User: An arginine in a loop, next to a methionine, stands out at one edge of this site. The target is a MobA-like NTP transferase domain-containing protein from an Omnitrophica bacterium, and the design is a 92-residue minibinder.

Target: MEKEIGLAGAILAGGKNIRMGGQEKGFIRVGGIPLIRRTIDLLDKIFEEIILITNVPENFKDYSNRIIITSDIVKDVGPLGGIHSGLCRTSKEAVFFVACDMPFLKCEPIQREIGYFKRIQCDALVPRMGELIEPIHAVYKKSLSENLHNFLETGSNYSIRSFLDRIDARYFELEDNQSNREIFMNLNTHRDLKMVKKNAFENNEKINRFKGSTNSRF

Starting binder: MSEEEEEETIELKEEFKEAMELYFELMEELYENFGKDNPILKEKYERQKSYLERFLKLYEENPGADNYNEALELFIDFMLNFFEFKEILDKQ

Predicted structure:
């Protein structure tokens, strides 16, 4: 599989989790490996250039041979600050961003998303399942960097949704199903966990229907 | 951590437990009906039991917010093992 050369991948690793004693979210371990390492390894399969945006770059210096490490240029403005810094730092025409607290990411959905972005002309491509969007699993053009800077400097509303309303944002429509819900989970809110439980309930109902009507595999 | 944040953290741990119990029931049904002849699926099913037992022990020993990181790590490992099990099951 050839690596993507027109887009960079970027990881937003900003903010500490108070429930984790102020630790960075990317240091949680999955299968004994820090989640940030798993995310870097995943993006390394896809992207030639990888950018890590963090407020504690010294904690990641062991990765400096593999990735570009940068910090927020515009501070204290939420995830758009990290997106802005990634767009400024990249050498590529666009950047795929992902949050550092998404443990169930997969290469193939990312590859489908960036492939679609390359076929259309837009400022940003954001996945959408019904009413839900995931703007931190999304592609943004580098050319947005000045517009985003102005938005952050002059606005009082730093929401990603407000910024998307001001640019040519398109939506990568996804079927609202269990598999897609699981891929995009952050696992840090009651909302996300309610979706996980809903997926389990729906799977159990499918098994019960098959057991009652057929002997097919599920 | 504020008192409200501590309460929310304890509630999240309860949510982990409920999700793990539901997914374990699902995995048990899938294993019993479709997976018993596959030794890789058997190994993953036994691993899932171990994750759940370790989580329940950790949960019972300290129901407060202090072990949130350990609880979350067990939950994520458990969920990844389920996804791997399901992928192998679907391919056989």
């Amino acid at each position: 599989m050839e690596k993507e050369i027109g887009l960079a991948g970027a990881i937003l690793a900003g903010g500490k989790n108070i429930r984790m004693g102020g630790q960075e979210k990317g240091f949680i371990r999955v299968g004994g490996i820090p989640l940030i390492r798993r995310t870097i390894d995943l993006l390394d399969k896809i992207f030639e250039e990888i950018i890590l945006i963090t407020n504690v770059p010294e904690n990641f210096k062991d990765y400096s041979n593999r990735i570009i490490i940068t910090s927020d240029i515009v501070k204290d403005v939420g995830p758009l600050g990290g997106i802005h810094s990634g767009l400024c730092r990249t050498s590529k025409e666009a950047v795929f961003f992902v949050a550092c607290d998404m443990p169930f990411l997969k290469c193939e959905p990312i590859q489908r998303e960036i492939g679609y972005f390359k076929r259309i002309q837009c400022d940003a491509l954001v996945p959408r399942m019904g009413e839900l969007i995931e703007p931190i699993h999304a592609v943004y053009k580098k050319s947005l960097s000045e517009n985003l800077h102005n938005f952050l400097e002059t606005g009082s509303n730093y929401s990603i949704r407000s910024f998307l309303d001001r640019i040519d944002a398109r939506y990568f429509e996804l079927e609202d199903n269990q598999s897609n819900r699981e891929i995009f989970m952050n696992l840090n809110t009651h909302r996300d966990l309610k979706m996980v439980k809903k997926n389990a309930f729906e799977n159990n109902e499918k098994i019960n229907r098959f057991k009652g009507s057929t002997n097919s595999r599920f | 951590m504020s008192e409200e944040e501590e309460e929310e953290t304890i509630e999240l741990k309860e949510e982990f437990k409920e999700a793990m119990e539901l997914y374990f029931e699902l995995m048990e049904e899938l294993y019993e009906n479709f997976g018993k002849d596959n030794p890789i699926l058997k190994e993953k099913y036994e691993r899932q039991k171990s994750y759940l037992e370790r989580f329940l022990k950790l949960y019972e020993e300290n129901p407060g917010a202090d072990n949130y990181n350990e609880a979350l790590e067990l939950f994520i490992d458990f969920m990844l093992n389920f996804f791997e099990f399901k992928e192998i099951l679907d391919k056989q």

How do they meet?

Reply: Every structure and binding verdict here is computed, not measured. The binder's first helix runs from that arginine, Arg19, along the target helix bearing Leu193 and Lys197. Its third helix covers the target's Ile28, Val30, Phe104 and Leu187. Each candidate mutates the binder and is compared with the reference, the best design so far.

User: What does Asn33→Lys do? This first-helix asparagine has no lasting contact with the target.

Reply: The candidate comes out ahead in the prediction and becomes the reference. Lys33 lies against the target's Ile207, although binder Glu29 loses its salt bridge to target Lys211. Lysine's long hydrocarbon stem probably covers a nonpolar surface that asparagine cannot reach.

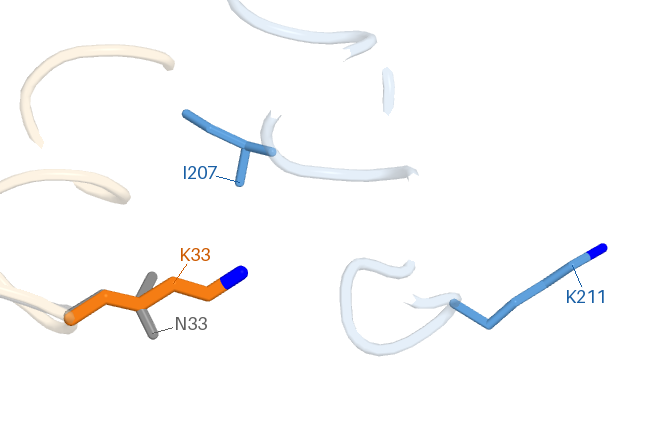
Asn33→Lys near target Ile207 and Lys211, with the old side chain gray, the new one orange and target residues blue. Dashes in these pictures mark polar contacts in a single prediction; only those that persist from model to model count as bonds in the text.

User: What about Leu72→Val, in the third helix? The leucine rests on the target's Ile28.

Reply: It falls behind in the prediction, so leucine stays. Valine touches the target's Leu187 instead of Ile28. Shorter and less suited to a helix, it may fill this hydrophobic space less well.

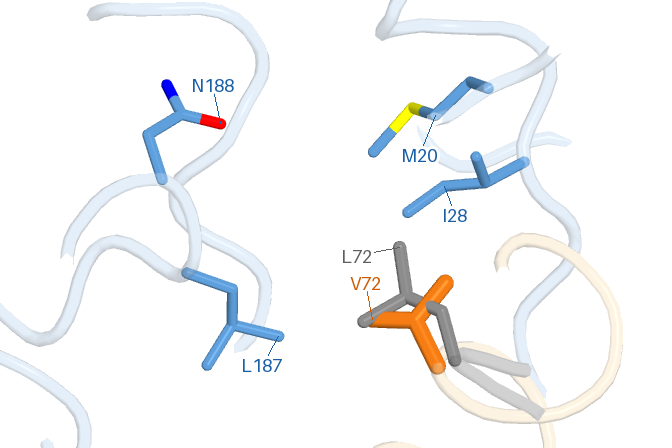
Leu72→Val with target Met20, Ile28, Leu187 and Asn188.

User: Tyr68, in the same helix, leans on the target's Arg19 and hydrogen-bonds to its Asn188. How does Tyr68→Asn fare?

Reply: The prediction puts it far behind, and it is dropped. Asn68 touches the target's Met20 instead, and binder Thr9 and Leu12 also stop packing against Arg19. The tyrosine ring likely supports that arginine in a way a small amide cannot.

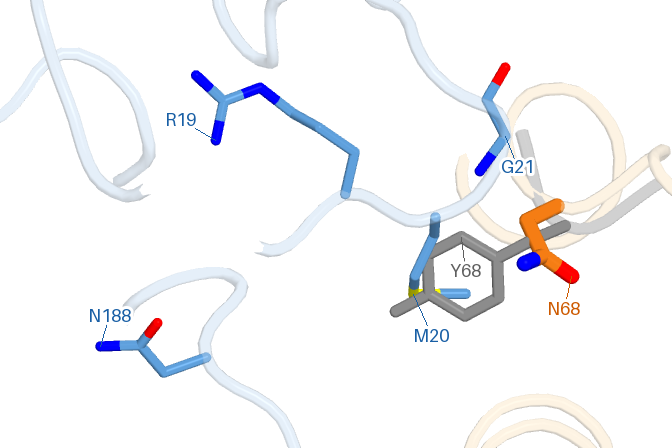
Tyr68→Asn with target Arg19, Met20, Gly21 and Asn188.

User: And Tyr23→Ile, in the first helix? The tyrosine contacts target Val196, Asn199 and Ala200, hydrogen-bonding to the backbone of Val196 and Ala200.

Reply: This one comes out ahead in the prediction, and Ile23 joins the reference. It only grazes Val196 and Ala200, but binder Ala19 now meets target Lys197, and the binder's backbone at Leu22 and Leu26 hydrogen-bonds to target Asn204. Removing the bulky ring may let the helices settle together.

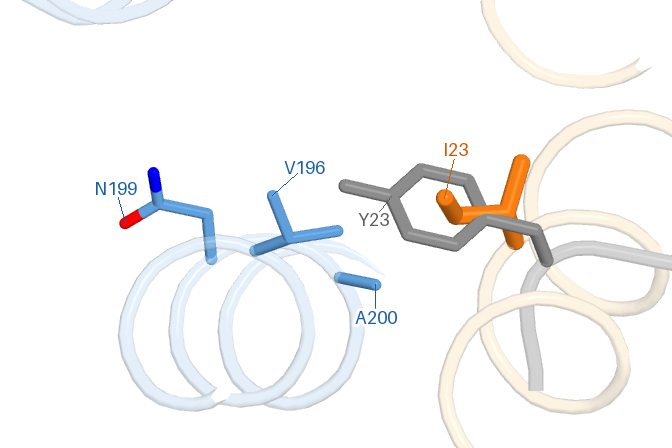
Tyr23→Ile with target Val196, Asn199 and Ala200.

User: Take Glu5→Phe/Glu18→Lys/Glu29→Phe/Asp77→Asn. On the target, Glu5 brushes Ile18, Glu18 forms a salt bridge with Lys197, Glu29 touches Ile207, and Asp77 hydrogen-bonds to the Gly31 backbone.

Reply: The set lands far behind in the prediction and is discarded. Phe5 reaches target Met20 and Gly21, Phe29 spreads over Ile207, Phe210 and Lys211, and Asn77 bonds to the backbone of Arg29 and Gly31. However, Lys18 puts a positive charge beside the target's Lys197, and binder Thr9 loses its hydrogen bond to target Arg19. Repulsion is a plausible cause, but no mutation is isolated.

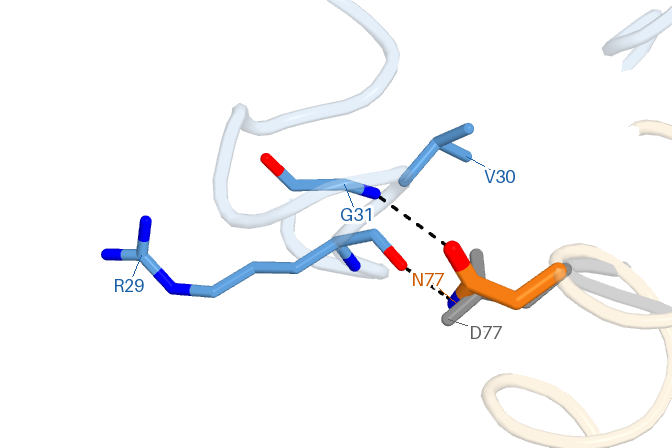
Asp77→Asn with target Arg29, Val30 and Gly31.

User: What happens with Phe83→Leu? This third-helix ring sits against the target's Phe104 and Glu182.

Reply: It comes out behind in the prediction, so Phe83 remains. Leucine touches the same residues, and the contacts alone do not explain the loss. A broad aromatic face may simply fit Phe104 better.

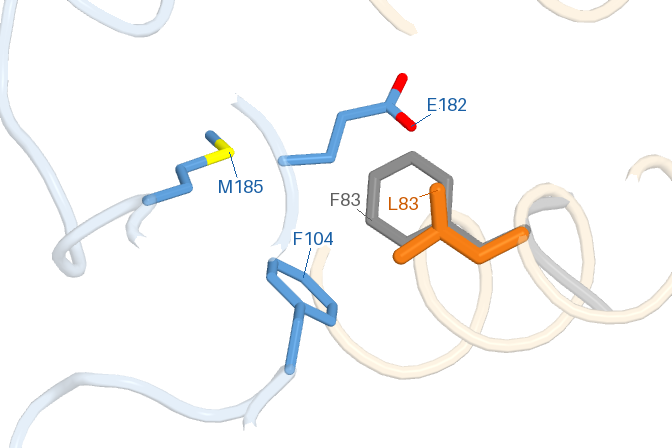
Phe83→Leu with target Phe104, Glu182 and Met185.

User: How about Glu15→Ser/Leu80→Phe? Glu15 touches target Leu193, hydrogen-bonds to His190 and pairs with Lys197, while Leu80 rests on target Phe104.

Reply: The pair trails the reference in the prediction and is set aside. Phe80 adds contact with the target's Val30 and Pro103, but Ser15 keeps only Leu193. Losing the glutamate's polar bonds may outweigh the extra packing, though the larger ring could also be a poor fit.

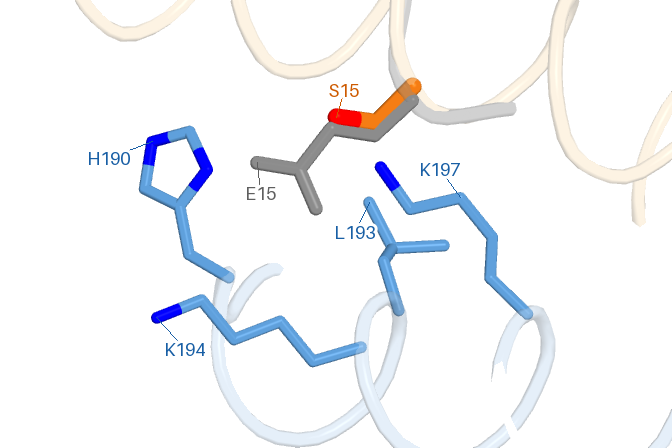
Glu15→Ser with target His190, Leu193, Lys194 and Lys197.

User: Consider Leu26→Gln/Phe34→Glu, both in the first helix. Leu26 touches target Asn203 and bonds through its backbone to Asn204. Phe34 has no consistent partner in this reference.

Reply: Together they come out ahead in the prediction, and both carry forward. Gln26 keeps the same contacts and Glu34 gains none, so the reason is unclear. Polar side chains may suit these asparagines and the surrounding water better, but neither mutation can take the credit alone.

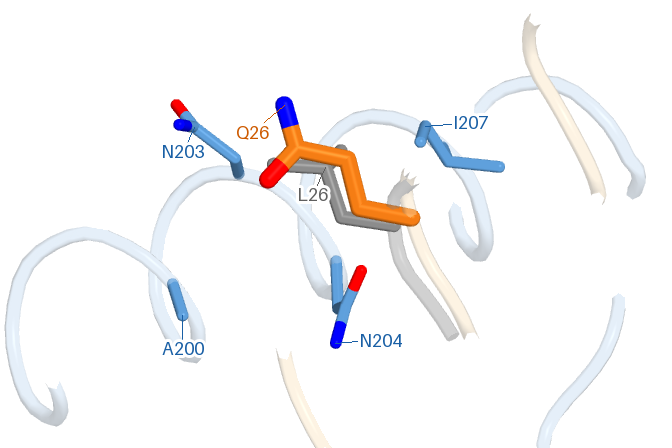
Leu26→Gln with target Ala200, Asn203, Asn204 and Ile207.

User: What of Ala19→Ile/Asn69→Ile? Ala19 lightly touches target Val196 and Lys197. Asn69 contacts target Met20 and Ile28, and hydrogen-bonds to Gln23 and the Met20 backbone.

Reply: This candidate finishes behind in the prediction, leaving the reference unchanged. Ile69 keeps only Met20. Ile19 presses on the target's Leu193, Val196 and Lys197, while binder Leu22 and Met79 lose hold of target Lys197 and Val196, respectively. The added bulk may wedge the helices apart, although the two effects cannot be separated.

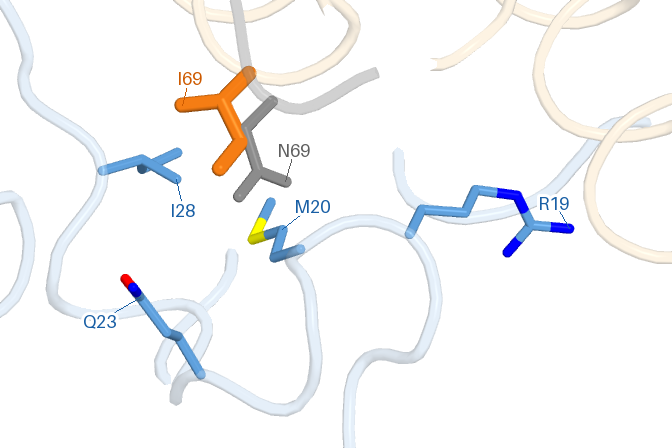
Asn69→Ile with target Arg19, Met20, Gln23 and Ile28.

User: And Phe82→Tyr/Asp90→Glu? Neither third-helix residue touches the target consistently.

Reply: The prediction is about level, and neither is adopted. Tyr82 just skims the target's Asn203 and Glu90 finds no partner, as might be expected of conservative changes outside the main interface.

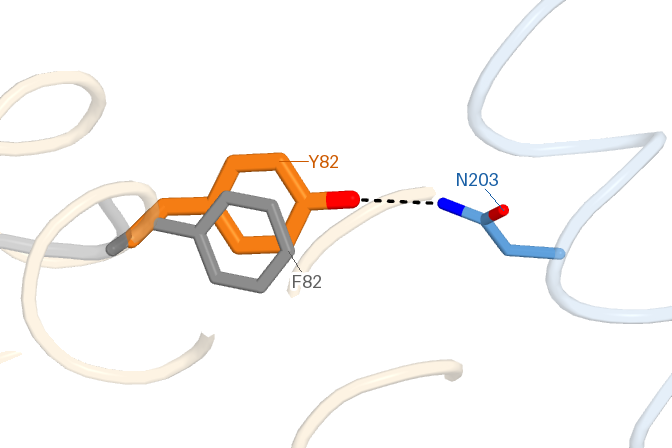
Phe82→Tyr with target Asn203.

User: Phe75, also in the third helix, lies on the target's Leu193. What does Phe75→Met give?

Reply: It comes out far behind in the prediction, and phenylalanine is retained. Methionine hardly reaches Leu193, and binder Glu15 loses its salt bridge to target Lys197. The rigid ring probably braces this part of the interface better than a flexible chain.

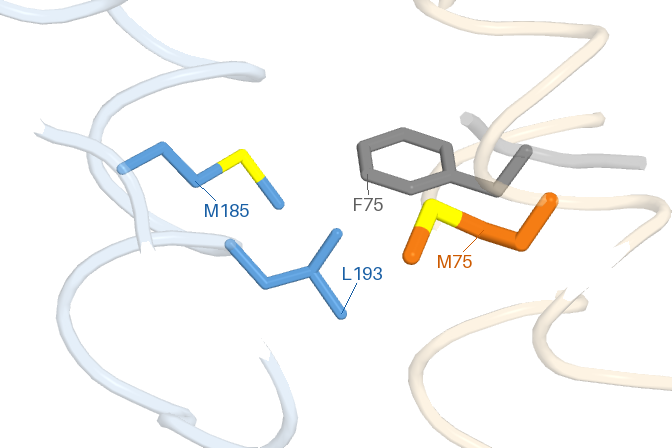
Phe75→Met with target Met185 and Leu193.

User: What about Leu12→Ser? This first-helix leucine nestles among the target's Arg19, Asn188 and His190.

Reply: Serine comes out behind in the prediction and is not kept. It makes only faint contact with target His190 and Leu193, and binder Met1 and Glu5 slip off the target's Ile18. A small polar group likely leaves this spot short of hydrophobic cover.

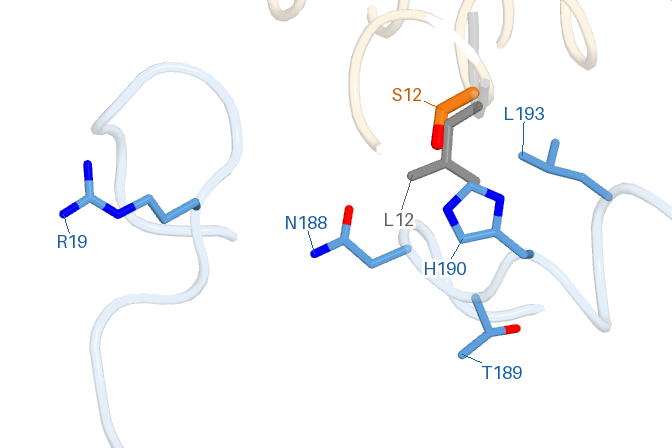
Leu12→Ser with target Arg19, Asn188, Thr189, His190 and Leu193.

User: How does Phe16→Leu/Tyr68→Trp do? Phe16 touches target Leu193, and Tyr68 contacts target Arg19 and Asn188, with a hydrogen bond to the latter.

Reply: It ends up far behind in the prediction, so both original residues stay. Leu16 still touches Leu193, but Trp68 also lies there, away from Arg19 and Asn188. Binder Thr9 loses its hydrogen bond to Arg19 too. The earlier Tyr68→Asn result makes tryptophan the likelier cause, though Leu16 may contribute.

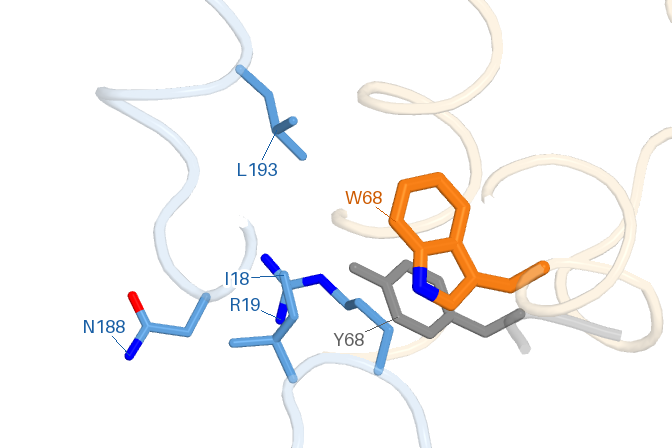
Tyr68→Trp with target Ile18, Arg19, Asn188 and Leu193.

User: Now Asn69→Ile/Ile76→Leu/Lys86→Arg/Asp90→Glu, all in the third helix. On the target, Asn69 contacts Met20, Gln23 and Ile28, Ile76 sits among Val30, Pro103, Phe104 and Leu187, and Lys86 pairs with Glu182. Asp90 has no regular partner.

Reply: The combination comes out ahead in the prediction and becomes the reference. Ile69 gives up the hydrogen bonds but lies on Met20 and Ile28. Leu76 and Arg86 keep their predecessors' partners, Glu90 stays free, and binder Leu80 gains target Val30. A better hydrophobic fit is plausible, but no single mutation is shown to be responsible. Ile69 is tolerated here, which casts more suspicion on Ala19→Ile in the earlier pair.

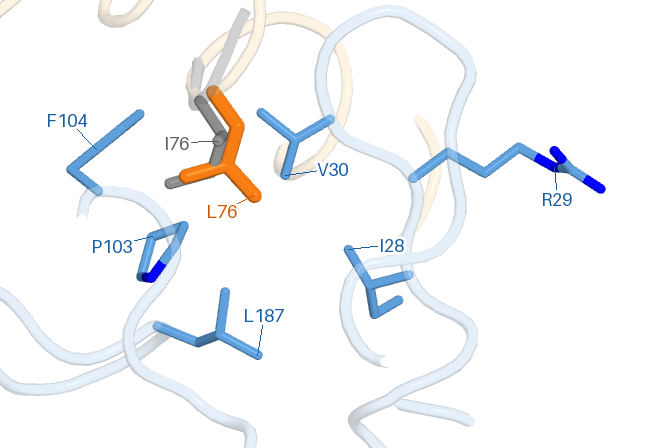
Ile76→Leu with target Ile28, Arg29, Val30, Pro103, Phe104 and Leu187.

User: What does Leu12→Val do? The leucine still touches the target's Arg19, Asn188 and His190.

Reply: It roughly ties in the prediction, and leucine stays. Valine keeps only His190, while binder Tyr68 gains target Met20. Set beside serine, this suggests that nonpolar character matters more here than leucine's full reach.

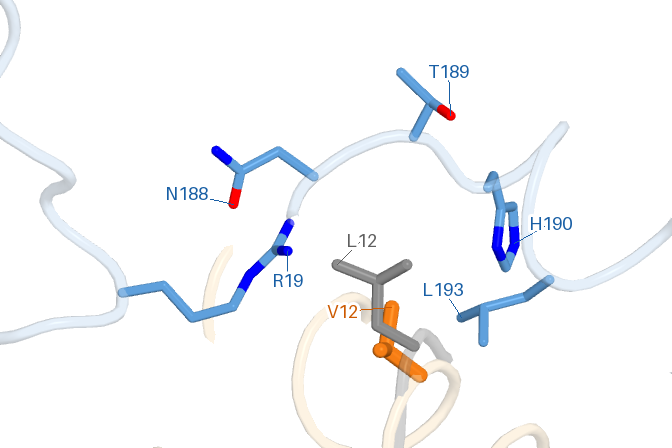
Leu12→Val with target Arg19, Asn188, Thr189, His190 and Leu193.

User: And Phe16→His, where the first-helix ring meets the target's Leu193?

Reply: The prediction shows little difference, so the reference stands. Histidine also rests on Leu193, suggesting that a smaller, more polar ring can do the same job.

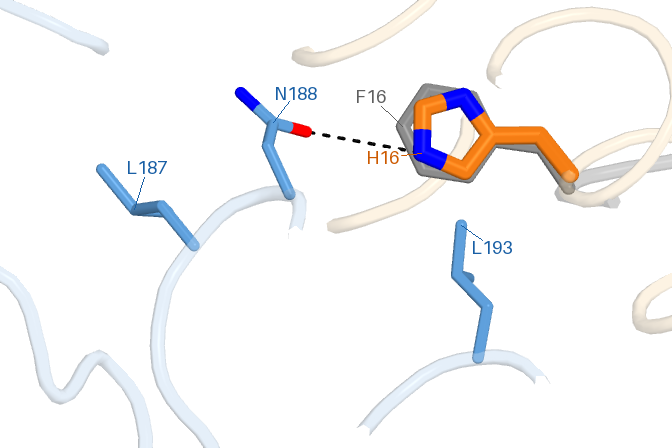
Phe16→His with target Leu187, Asn188 and Leu193.

User: Which design is best overall?

Reply: It is the one carrying Tyr23→Ile/Leu26→Gln/Asn33→Lys/Phe34→Glu/Asn69→Ile/Ile76→Leu/Lys86→Arg/Asp90→Glu. It comes out far ahead of the start in the prediction, and its interface is modelled with confidence.

Final binder: MSEEEEEETIELKEEFKEAMELIFEQMEELYEKEGKDNPILKEKYERQKSYLERFLKLYEENPGADNYIEALELFLDFMLNFFEFREILEKQ

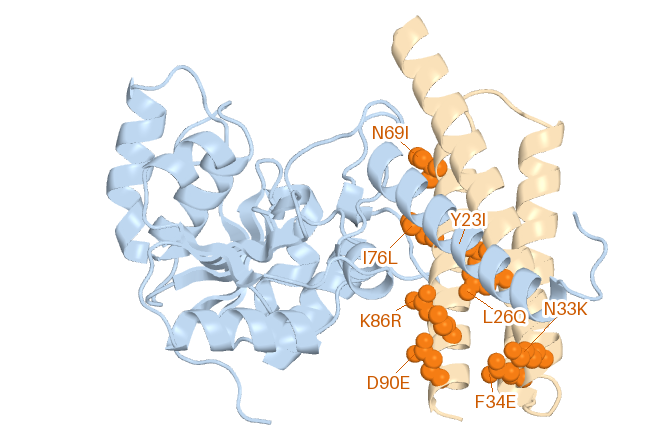
The whole final complex, with the target pale blue, the binder pale orange and side chains that differ from the start as orange spheres.

User: So what does this target want from a binder?

Reply: The predictions favor a well-fitted hydrophobic face on the third helix: Leu72 on target Ile28, Phe75 on target Leu193, and Leu76, Leu80 and Phe83 around target Phe104. The target's Arg19 region is best served by tyrosine at binder position 68 and a nonpolar residue, leucine or valine, at 12. Position 16 accepts phenylalanine or histidine.

Around that core, they favor keeping binder Glu15 and Glu18 opposite target Lys197, and a positive residue at 86 opposite target Glu182, though these are never tested alone. Farther along the first helix, isoleucine is preferred to tyrosine at 23 and lysine to asparagine at 33, with polar residues at 26 and 34 favored as a pair.

They disfavor smaller or more flexible replacements at 68, 72, 75 and 83, and serine at 12. On evidence from combined mutations only, they also argue against tryptophan at 68, bulk at 19 and a positive charge facing the target's Lys197.